# Reading a nanobody interface on a CoA-binding protein

The surface covered by this nanobody belongs to a CoA-binding protein from Bacteroidota. It combines two helical stretches with their neighboring loops, and presents hydrophobic side chains alongside a lysine and an arginine. All structures and outcomes here are model predictions, untested by experiment.

Target sequence: MNKMTNKVTLVVGASINEIRYSNMAVKLLTNYGHSVYAYAVKIGKIDNIEIMTQWPANGSIDTVTMYVGVQRQFDLYDKIIELKPRRIIFNPGTENTELANILISENIEVVINCSLVMLRGGIY

Starting nanobody: QVQLQESGGGLVQAGGSLRLSCAASGSIPSNAFVGWYRQAPGKQREFVAISLGVVTNYAGSVKGRFTISRDNAKNTVYLQMNSLEPEDTAVYYCNVDILLKEYWGQGTQVTVSA

Folding the sequences together gives this model.
Amino acid sequence: MNKMTNKVTLVVGASINEIRYSNMAVKLLTNYGHSVYAYAVKIGKIDNIEIMTQWPANGSIDTVTMYVGVQRQFDLYDKIIELKPRRIIFNPGTENTELANILISENIEVVINCSLVMLRGGIY
Amino acid sequence: QVQLQESGGGLVQAGGSLRLSCAASGSIPSNAFVGWYRQAPGKQREFVAISLGVVTNYAGSVKGRFTISRDNAKNTVYLQMNSLEPEDTAVYYCNVDILLKEYWGQGTQVTVSA
């Protein structure tokens, strides 16, 4: 297990369904020593991590990892801007050029990649 | 549960190519990680390549020279290694992760001579 600097991560679109990438992301992030906030429209629990329906406090998140599609992202634009994370990762199927351009203009780093692959590859 | 067997290693001159294969004893789900790691004598095992679905990532030292792929019909993972250098000499290990449970092969030796 590789020890990494804690990059406090918000998983947007967390799921209790173990075959979903967002479920695996919560588990793998925790296993690699990152503090994890899990957000979705429906409450739940993944191991010891509660899935919350309320958005976290501004300034509390280093990395947003996106697991919801573009249609669901529309309501999150202002929330992500106000959250002021260092970066956002658009996982496969979540890519959003409009939001990416907005966040770049707000000095938020945009990463088009897969959080799970980044974690296993040592580049998270 | 899943057993992995690497093959295709051997001795090759610098600049040459090899293709490693990793045969799985059963089906590898589409949402499984598949990857390759290597370990040179006296060094720690290091990351080489990983794939999840259509996303791939490579160690900087092999990027552009190595390609990971898989054949779902054959339950086999491949590593195409081109432009080999002596520093690529190592035992290469196949890795498959299914729902965050890791499976490892026994390794295949690759030796690159000047």

Numbering runs sequentially along each chain, without an antibody scheme. Each step mutates the baseline, the best binder so far.

## The binding loops and the arginine

Step 1. The binder's Asn31 hydrogen-bonds to the target's Ile19 backbone and rests on Tyr21, Phe33 covers target Leu116 and Arg120, and Gly53 grazes target Tyr21. What follows from mutating asparagine 31 to tyrosine, phenylalanine 33 to aspartate and glycine 53 to tyrosine?

Result: The design ranks far worse and cannot be placed reliably on the target. Added bulk or a charge beside a leucine could be responsible, but the mutations cannot be separated.

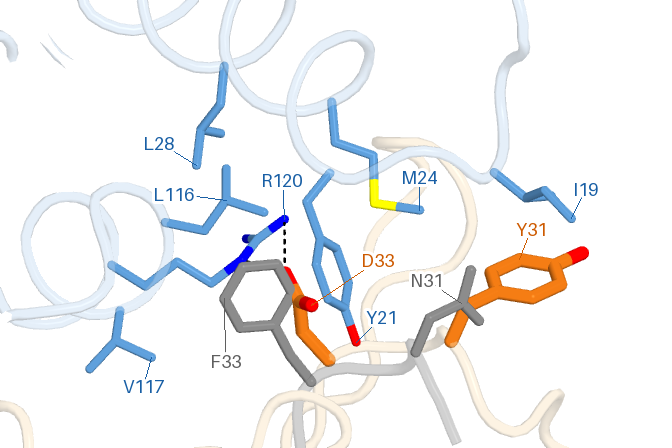
Asparagine 31 to tyrosine and phenylalanine 33 to aspartate near target Ile19, Tyr21, Leu116 and Arg120, with old side chains gray, new ones orange and target residues blue. Here and below, any dashes link polar atoms that lie close in one sampled model; a bond that most other predictions lack is treated as absent in the text.

Step 2. Glu102 in CDR3 forms a salt bridge with target Arg120. What does glutamate 102 to glutamine do?

Result: Predicted binding is essentially unchanged. The neutral amide only brushes Arg120, so this bridge seems dispensable, perhaps because the binder's Asp97 also pairs with the arginine.

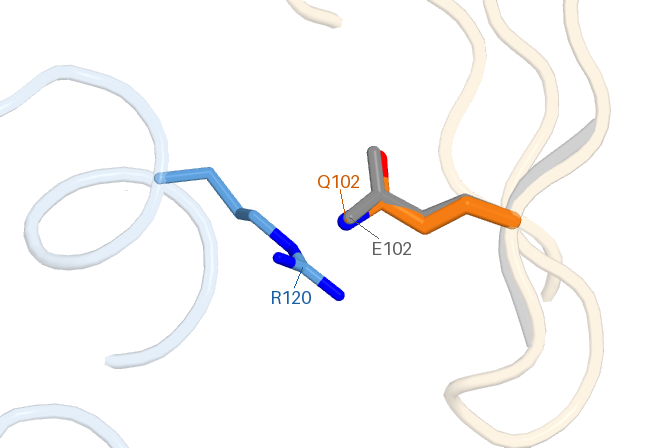
Glutamate 102 to glutamine beside target Arg120.

Step 3. Phe33 in CDR1 lies against target Leu116 and Arg120. How does phenylalanine 33 to leucine fare?

Result: It ranks about the same and is not kept. Leucine reaches both partners, suggesting that a ring is unnecessary. Binder Tyr37 gains a hydrogen bond to the Arg120 backbone, while binder Leu52 loses target Val117.

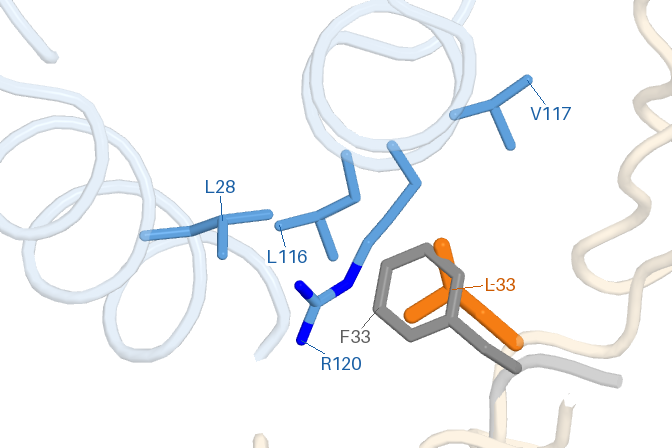
Phenylalanine 33 to leucine near target Leu116 and Arg120.

## Around the target's Val117 and Ile19

Step 4. Asn57 in CDR2 touches target Val117. What is the effect of asparagine 57 to glutamine?

Result: The mutation is expected to help and enters the baseline. Glutamine keeps Val117 and also reaches target Ile123, probably thanks to its extra methylene group.

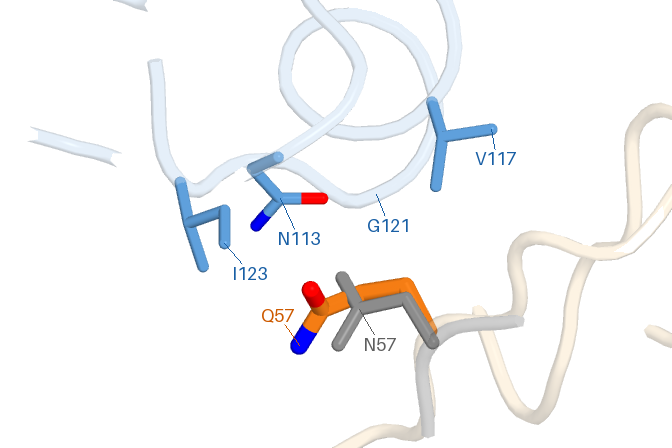
Asparagine 57 to glutamine near target Val117 and Ile123.

Step 5. Val55 in CDR2 sits on target Cys114 and Val117. What about valine 55 to phenylalanine?

Result: Predicted binding is reduced. The ring keeps both partners and adds target Pro92 and Asn113, so the contacts do not explain the loss. Touching more surface need not mean fitting better.

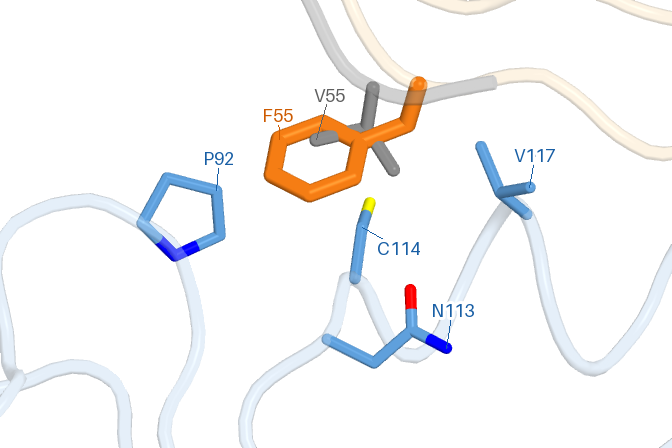
Valine 55 to phenylalanine among target Pro92, Asn113, Cys114 and Val117.

Step 6. Leu99 in CDR3 leans on target Ile19. How does leucine 99 to asparagine compare?

Result: It ranks worse. Asparagine finds no lasting partner, so this design probably loses a useful hydrophobic contact without replacing it.

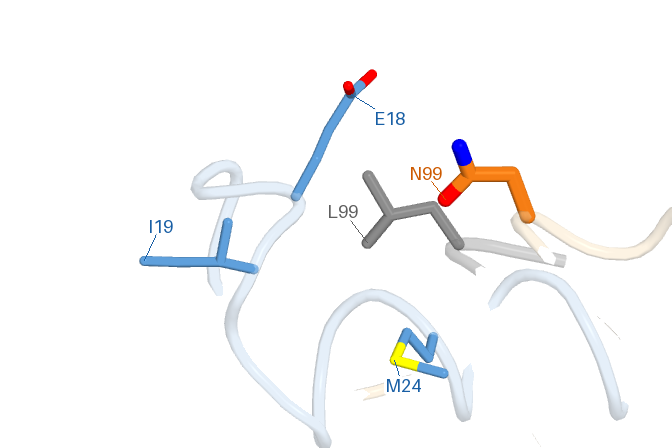
Leucine 99 to asparagine near target Ile19 and Met24.

Step 7. Leu52 in CDR2 nestles against target Tyr21, Leu116 and Val117. What happens with leucine 52 to aspartate?

Result: By the model, the design is far less likely to bind. Aspartate only skims Tyr21, Cys114 and Val117. Binder Asn31 loses its hydrogen bond to target Ile19, and binder Phe33 and Asn95 let go of target Arg120. In these surroundings, the charge may unsettle the wider interface.

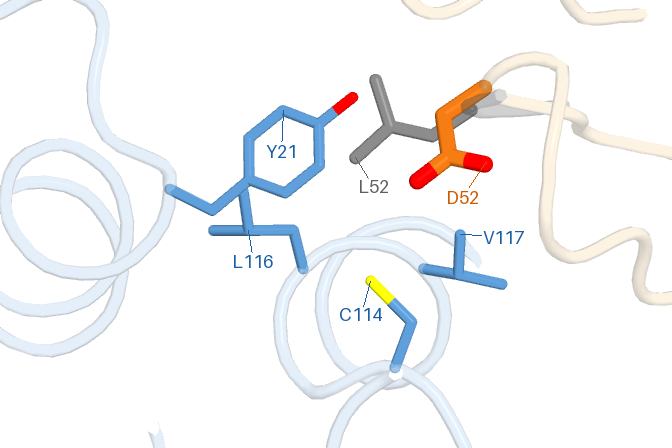
Leucine 52 to aspartate near target Tyr21, Leu116 and Val117.

## The neighborhood of the target's Arg120

Step 8. In CDR3, Asp97 and Glu102 form salt bridges with target Arg120, and Leu100 touches target Lys27. What comes of aspartate 97 to threonine, leucine 100 to tyrosine and glutamate 102 to lysine together?

Result: Predicted binding is greatly reduced, with no trustworthy arrangement of the complex. Removing both acids and adding a positive charge plausibly disfavors Arg120, though the tyrosine may also contribute.

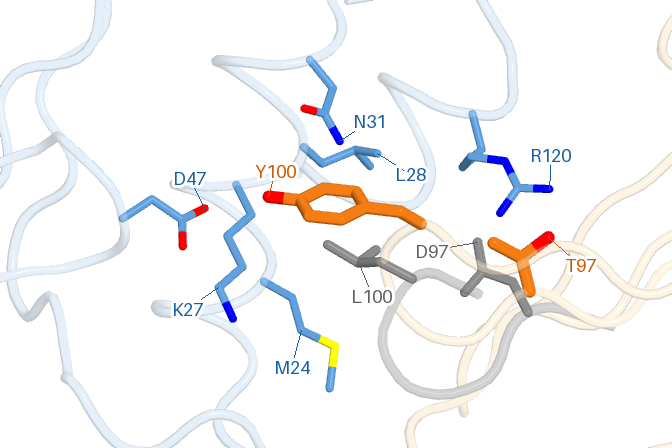
Aspartate 97 to threonine and leucine 100 to tyrosine, overlaid on the earlier pose near target Met24, Lys27, Leu28 and Arg120.

Step 9. Binder Phe33 contacts target Leu116 and Arg120, Leu52 contacts target Tyr21, Leu116 and Val117, and Glu102 pairs with Arg120. How do phenylalanine 33 to leucine, leucine 52 to aspartate and glutamate 102 to glutamine act in combination?

Result: The design ranks better, and all three join the baseline. Leu33 meets Leu116, Asp52 settles against Tyr21, Cys114 and Val117, and Gln102 lies along Arg120. Binder Asn31 gains a backbone hydrogen bond to Tyr21, and binder Val54 and Val55 reach target Pro92 and Asn113, although binder Asn95 loses its bond to Arg120.

None of these mutations helps when tried singly. The changes at 33 and 102 may allow a fit that accommodates the aspartate, but no one mutation can take the credit.

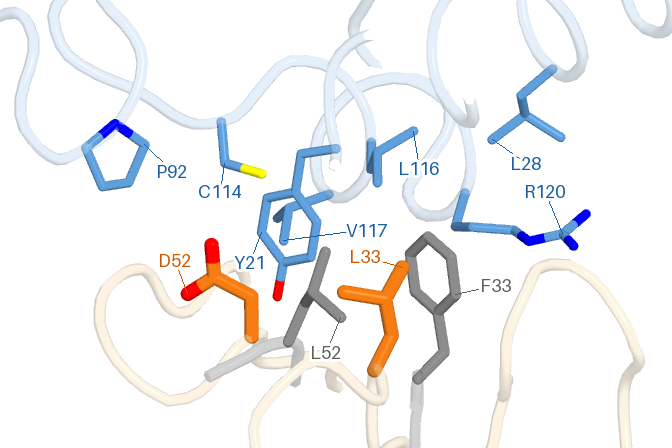
Phenylalanine 33 to leucine and leucine 52 to aspartate near target Tyr21, Cys114, Leu116, Val117 and Arg120.

Step 10. Binder Asp97 forms the remaining salt bridge to target Arg120. What does aspartate 97 to tryptophan do?

Result: It is expected to hurt badly, and no dependable complex emerges. Losing the charge pair is a likely cause, possibly compounded by the large ring.

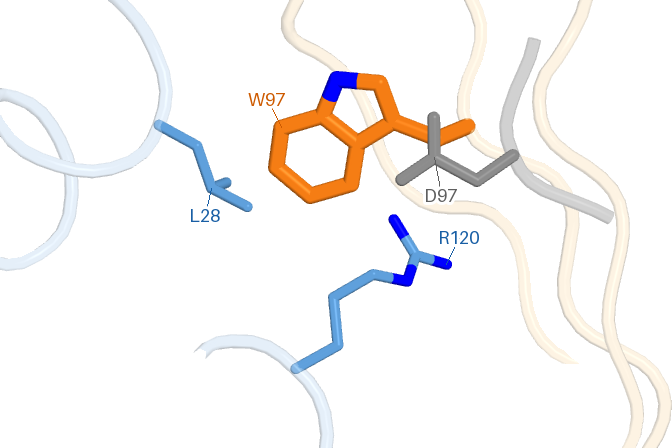
Aspartate 97 to tryptophan near target Leu28 and Arg120.

## Beside the target's Tyr21

Step 11. Ser30 in CDR1 just brushes target Tyr21. What is the effect of serine 30 to threonine?

Result: The ranking holds about level, and the baseline stays. Threonine makes no sustained target contact, as might be expected at the fringe of an interface.

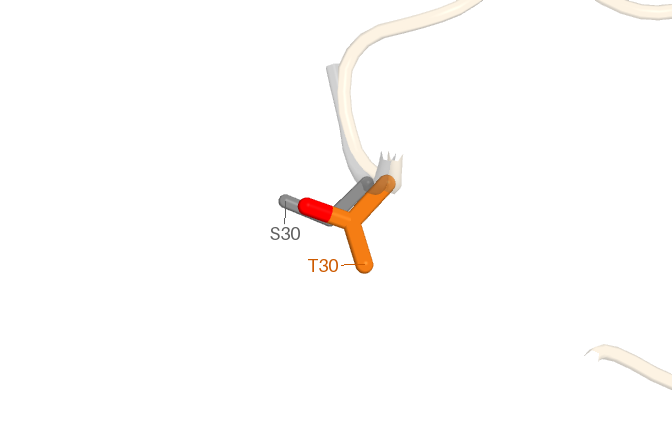
Serine 30 to threonine, with no target residue near enough to draw.

Step 12. Binder Asp52 rests against target Tyr21, Cys114 and Val117. How does aspartate 52 to serine fare?

Result: Predicted binding is improved, and serine is carried forward. It makes only glancing contact with Tyr21 and Val117, so the gain may come from removing a charge from a largely nonpolar patch.

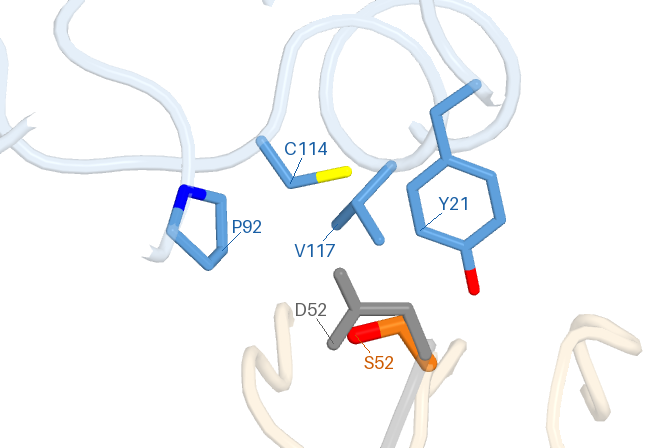
Aspartate 52 to serine near target Tyr21, Cys114 and Val117.

Step 13. Binder Asn31 hydrogen-bonds to target Ile19 and Tyr21, Leu33 touches target Leu116, and Leu99 touches Ile19. What follows from asparagine 31 to glutamine, leucine 33 to glutamine and leucine 99 to tyrosine?

Result: The design ranks far worse. Gln31 stays on Tyr21 but loses both hydrogen bonds, Gln33 merely skims Leu116, Val117 and Arg120, and Tyr99 contacts Ile19 and Met24. The weakened CDR1 contacts are plausible causes, though neither mutation there is isolated.

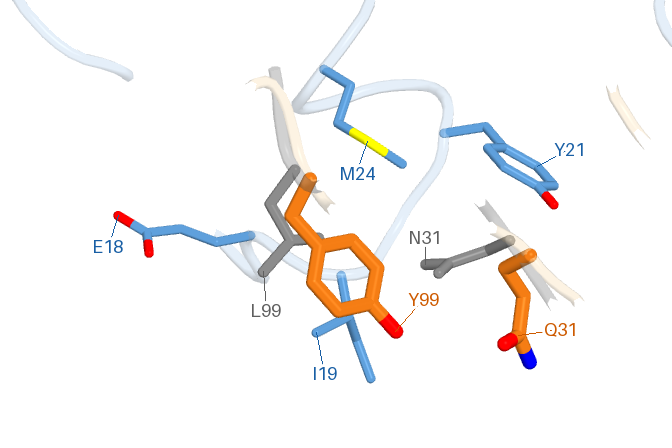
Asparagine 31 to glutamine and leucine 99 to tyrosine near target Ile19, Tyr21 and Met24.

## The edges of the footprint

Step 14. Binder Leu33, Gln57 and Asp97 engage target Leu116, Ile123 and Arg120, respectively. What happens with leucine 33 to asparagine, glutamine 57 to arginine and aspartate 97 to threonine?

Result: By the model, binding is far less likely, and the nanobody has no reliable placement. Loss of the Asp97 salt bridge would fit steps 8 and 10, but the other mutations may share the blame.

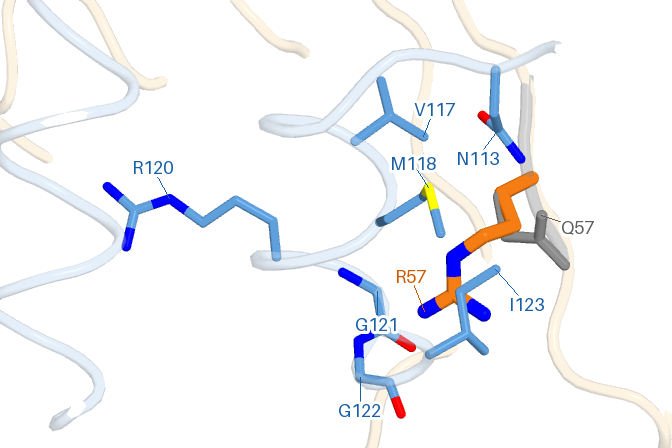
Glutamine 57 to arginine, overlaid on the earlier pose near target Val117, Arg120 and Ile123.

Step 15. Binder Leu99 still leans on target Ile19. What does leucine 99 to asparagine do in this baseline?

Result: Predicted binding is about unchanged, and leucine stays. Unlike in step 6, asparagine finds a partner in target Met24, which may offset losing Ile19.

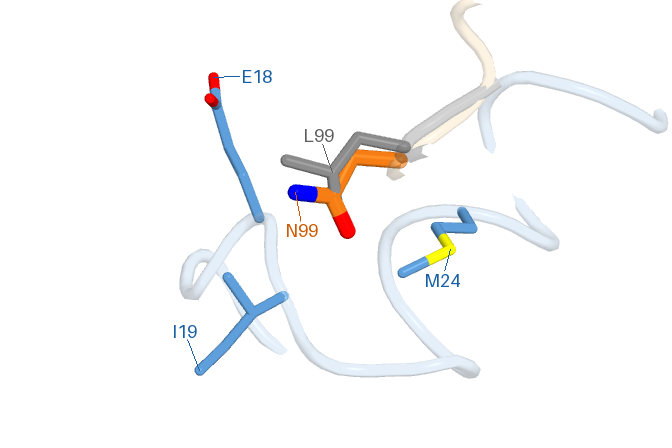
Leucine 99 to asparagine beside target Ile19 and Met24.

Step 16. Binder Gln57 touches target Ile123. How does the reversal, glutamine 57 to asparagine, compare?

Result: The two rank about equally, and glutamine is retained. Asparagine contacts target Val117 and hydrogen-bonds to target Asn113, a bond absent from the starting design that may compensate for its shorter reach.

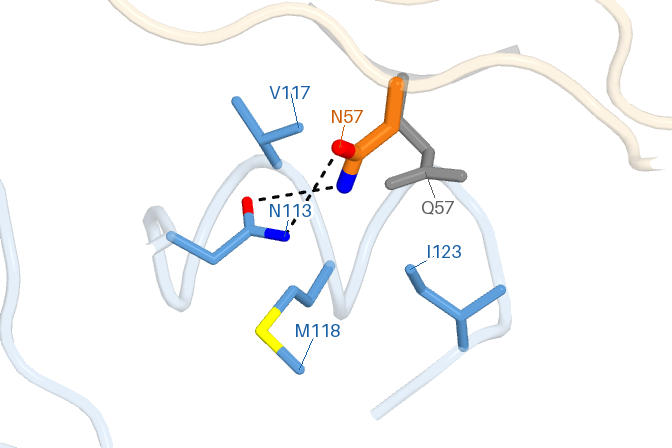
Glutamine 57 to asparagine near target Asn113, Val117 and Ile123.

## The helix from Tyr21 to Leu28

Step 17. Binder Leu100 fits against target Met24, Lys27 and Leu28. What about leucine 100 to phenylalanine?

Result: The mutation is expected to hurt greatly, leaving the complex without a convincing structure. Both side chains are hydrophobic, so the size or shape of the rigid ring is the likely problem.

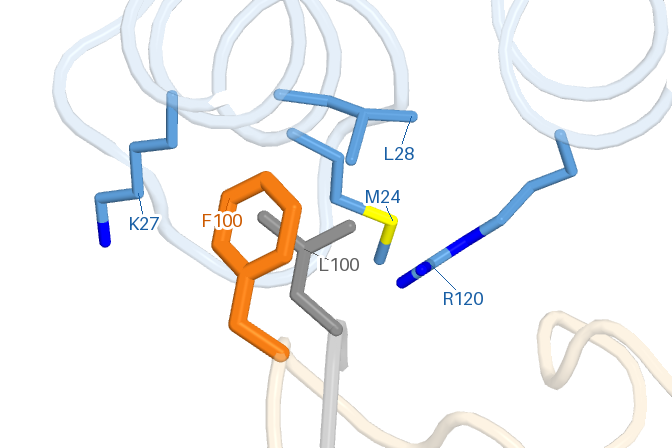
Leucine 100 to phenylalanine near target Met24, Lys27 and Leu28.

Step 18. Binder Ser52 lightly touches target Tyr21 and Val117. What comes of serine 52 to tyrosine?

Result: It ranks far worse. Tyrosine hydrogen-bonds to Tyr21 and presses against it and Pro92, but binder Asn31 loses its bond to target Ile19 and binder Val54 loses Pro92. The ring probably displaces its neighbors.

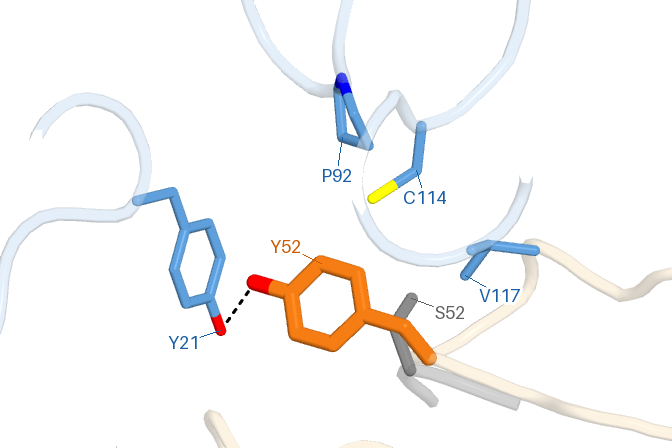
Serine 52 to tyrosine near target Tyr21, Pro92 and Val117.

Step 19. Binder Ser52 grazes target Tyr21 and Val117, Leu99 touches target Ile19, and Leu100 covers target Met24, Lys27 and Leu28. How do serine 52 to alanine, leucine 99 to arginine and leucine 100 to glutamine fare together?

Result: Predicted binding is sharply reduced. Ala52 remains a light contact, Arg99 only brushes target Glu18, and Gln100 keeps just Lys27. Binder Asn31 also loses its backbone bond to Tyr21. Lost hydrophobic contact in CDR3 is a reasonable explanation, but the individual effects are unknown.

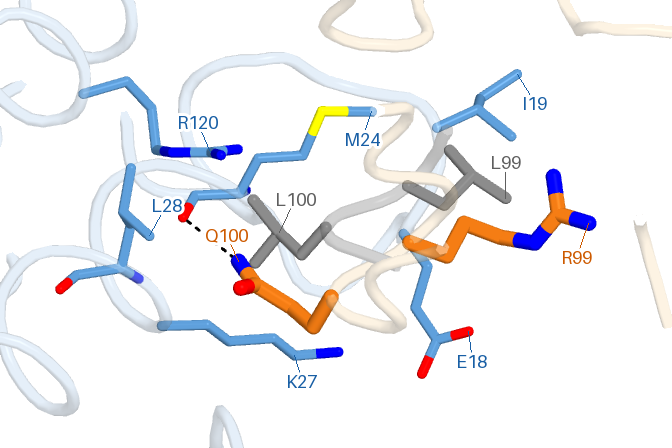
Leucine 99 to arginine and leucine 100 to glutamine near target Glu18, Ile19, Met24, Lys27 and Leu28.

## What this target wants from a binder

The best design is the baseline from step 12, carrying phenylalanine 33 to leucine, leucine 52 to serine, asparagine 57 to glutamine and glutamate 102 to glutamine. It ranks far better than the start, and its interface is predicted with confidence.

Final nanobody: QVQLQESGGGLVQAGGSLRLSCAASGSIPSNALVGWYRQAPGKQREFVAISSGVVTQYAGSVKGRFTISRDNAKNTVYLQMNSLEPEDTAVYYCNVDILLKQYWGQGTQVTVSA

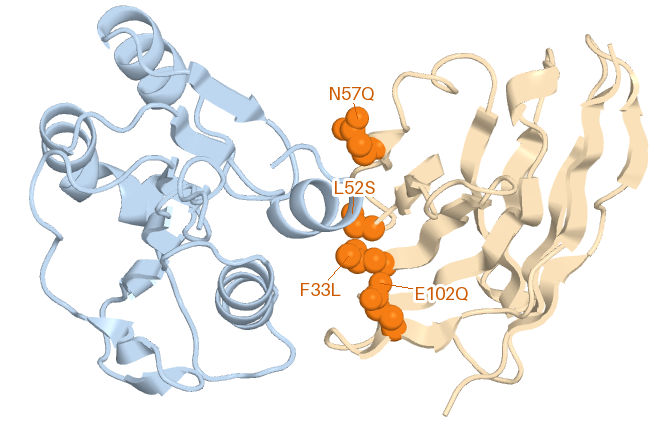
The final complex, with the target pale blue, the binder pale orange and side chains that differ from the start as orange spheres.

The predictions favor an aspartate at binder position 97 to pair with target Arg120, while position 102 can be neutral. Framework Tyr37 and CDR2 Ile50 also contact that arginine, and framework Phe47 covers neighboring target Gly121. Binder Asn31 appears to anchor CDR1 through hydrogen bonds to target Ile19 and Tyr21.

On the nonpolar patches, the model favors moderately sized aliphatic side chains: Leu100 against target Met24, Lys27 and Leu28, Leu33 against Leu116, and Val55 against Cys114 and Val117. With Leu33 and Gln102 present, small, uncharged serine does best among the residues tried at 52. Positions 57 and 99 depend on context, and each accepts asparagine in the final design.

The predictions argue against replacing Asp97, disturbing the hydrogen bonds of Asn31, or introducing aromatic rings at 52, 55 or 100, even where a ring adds contacts.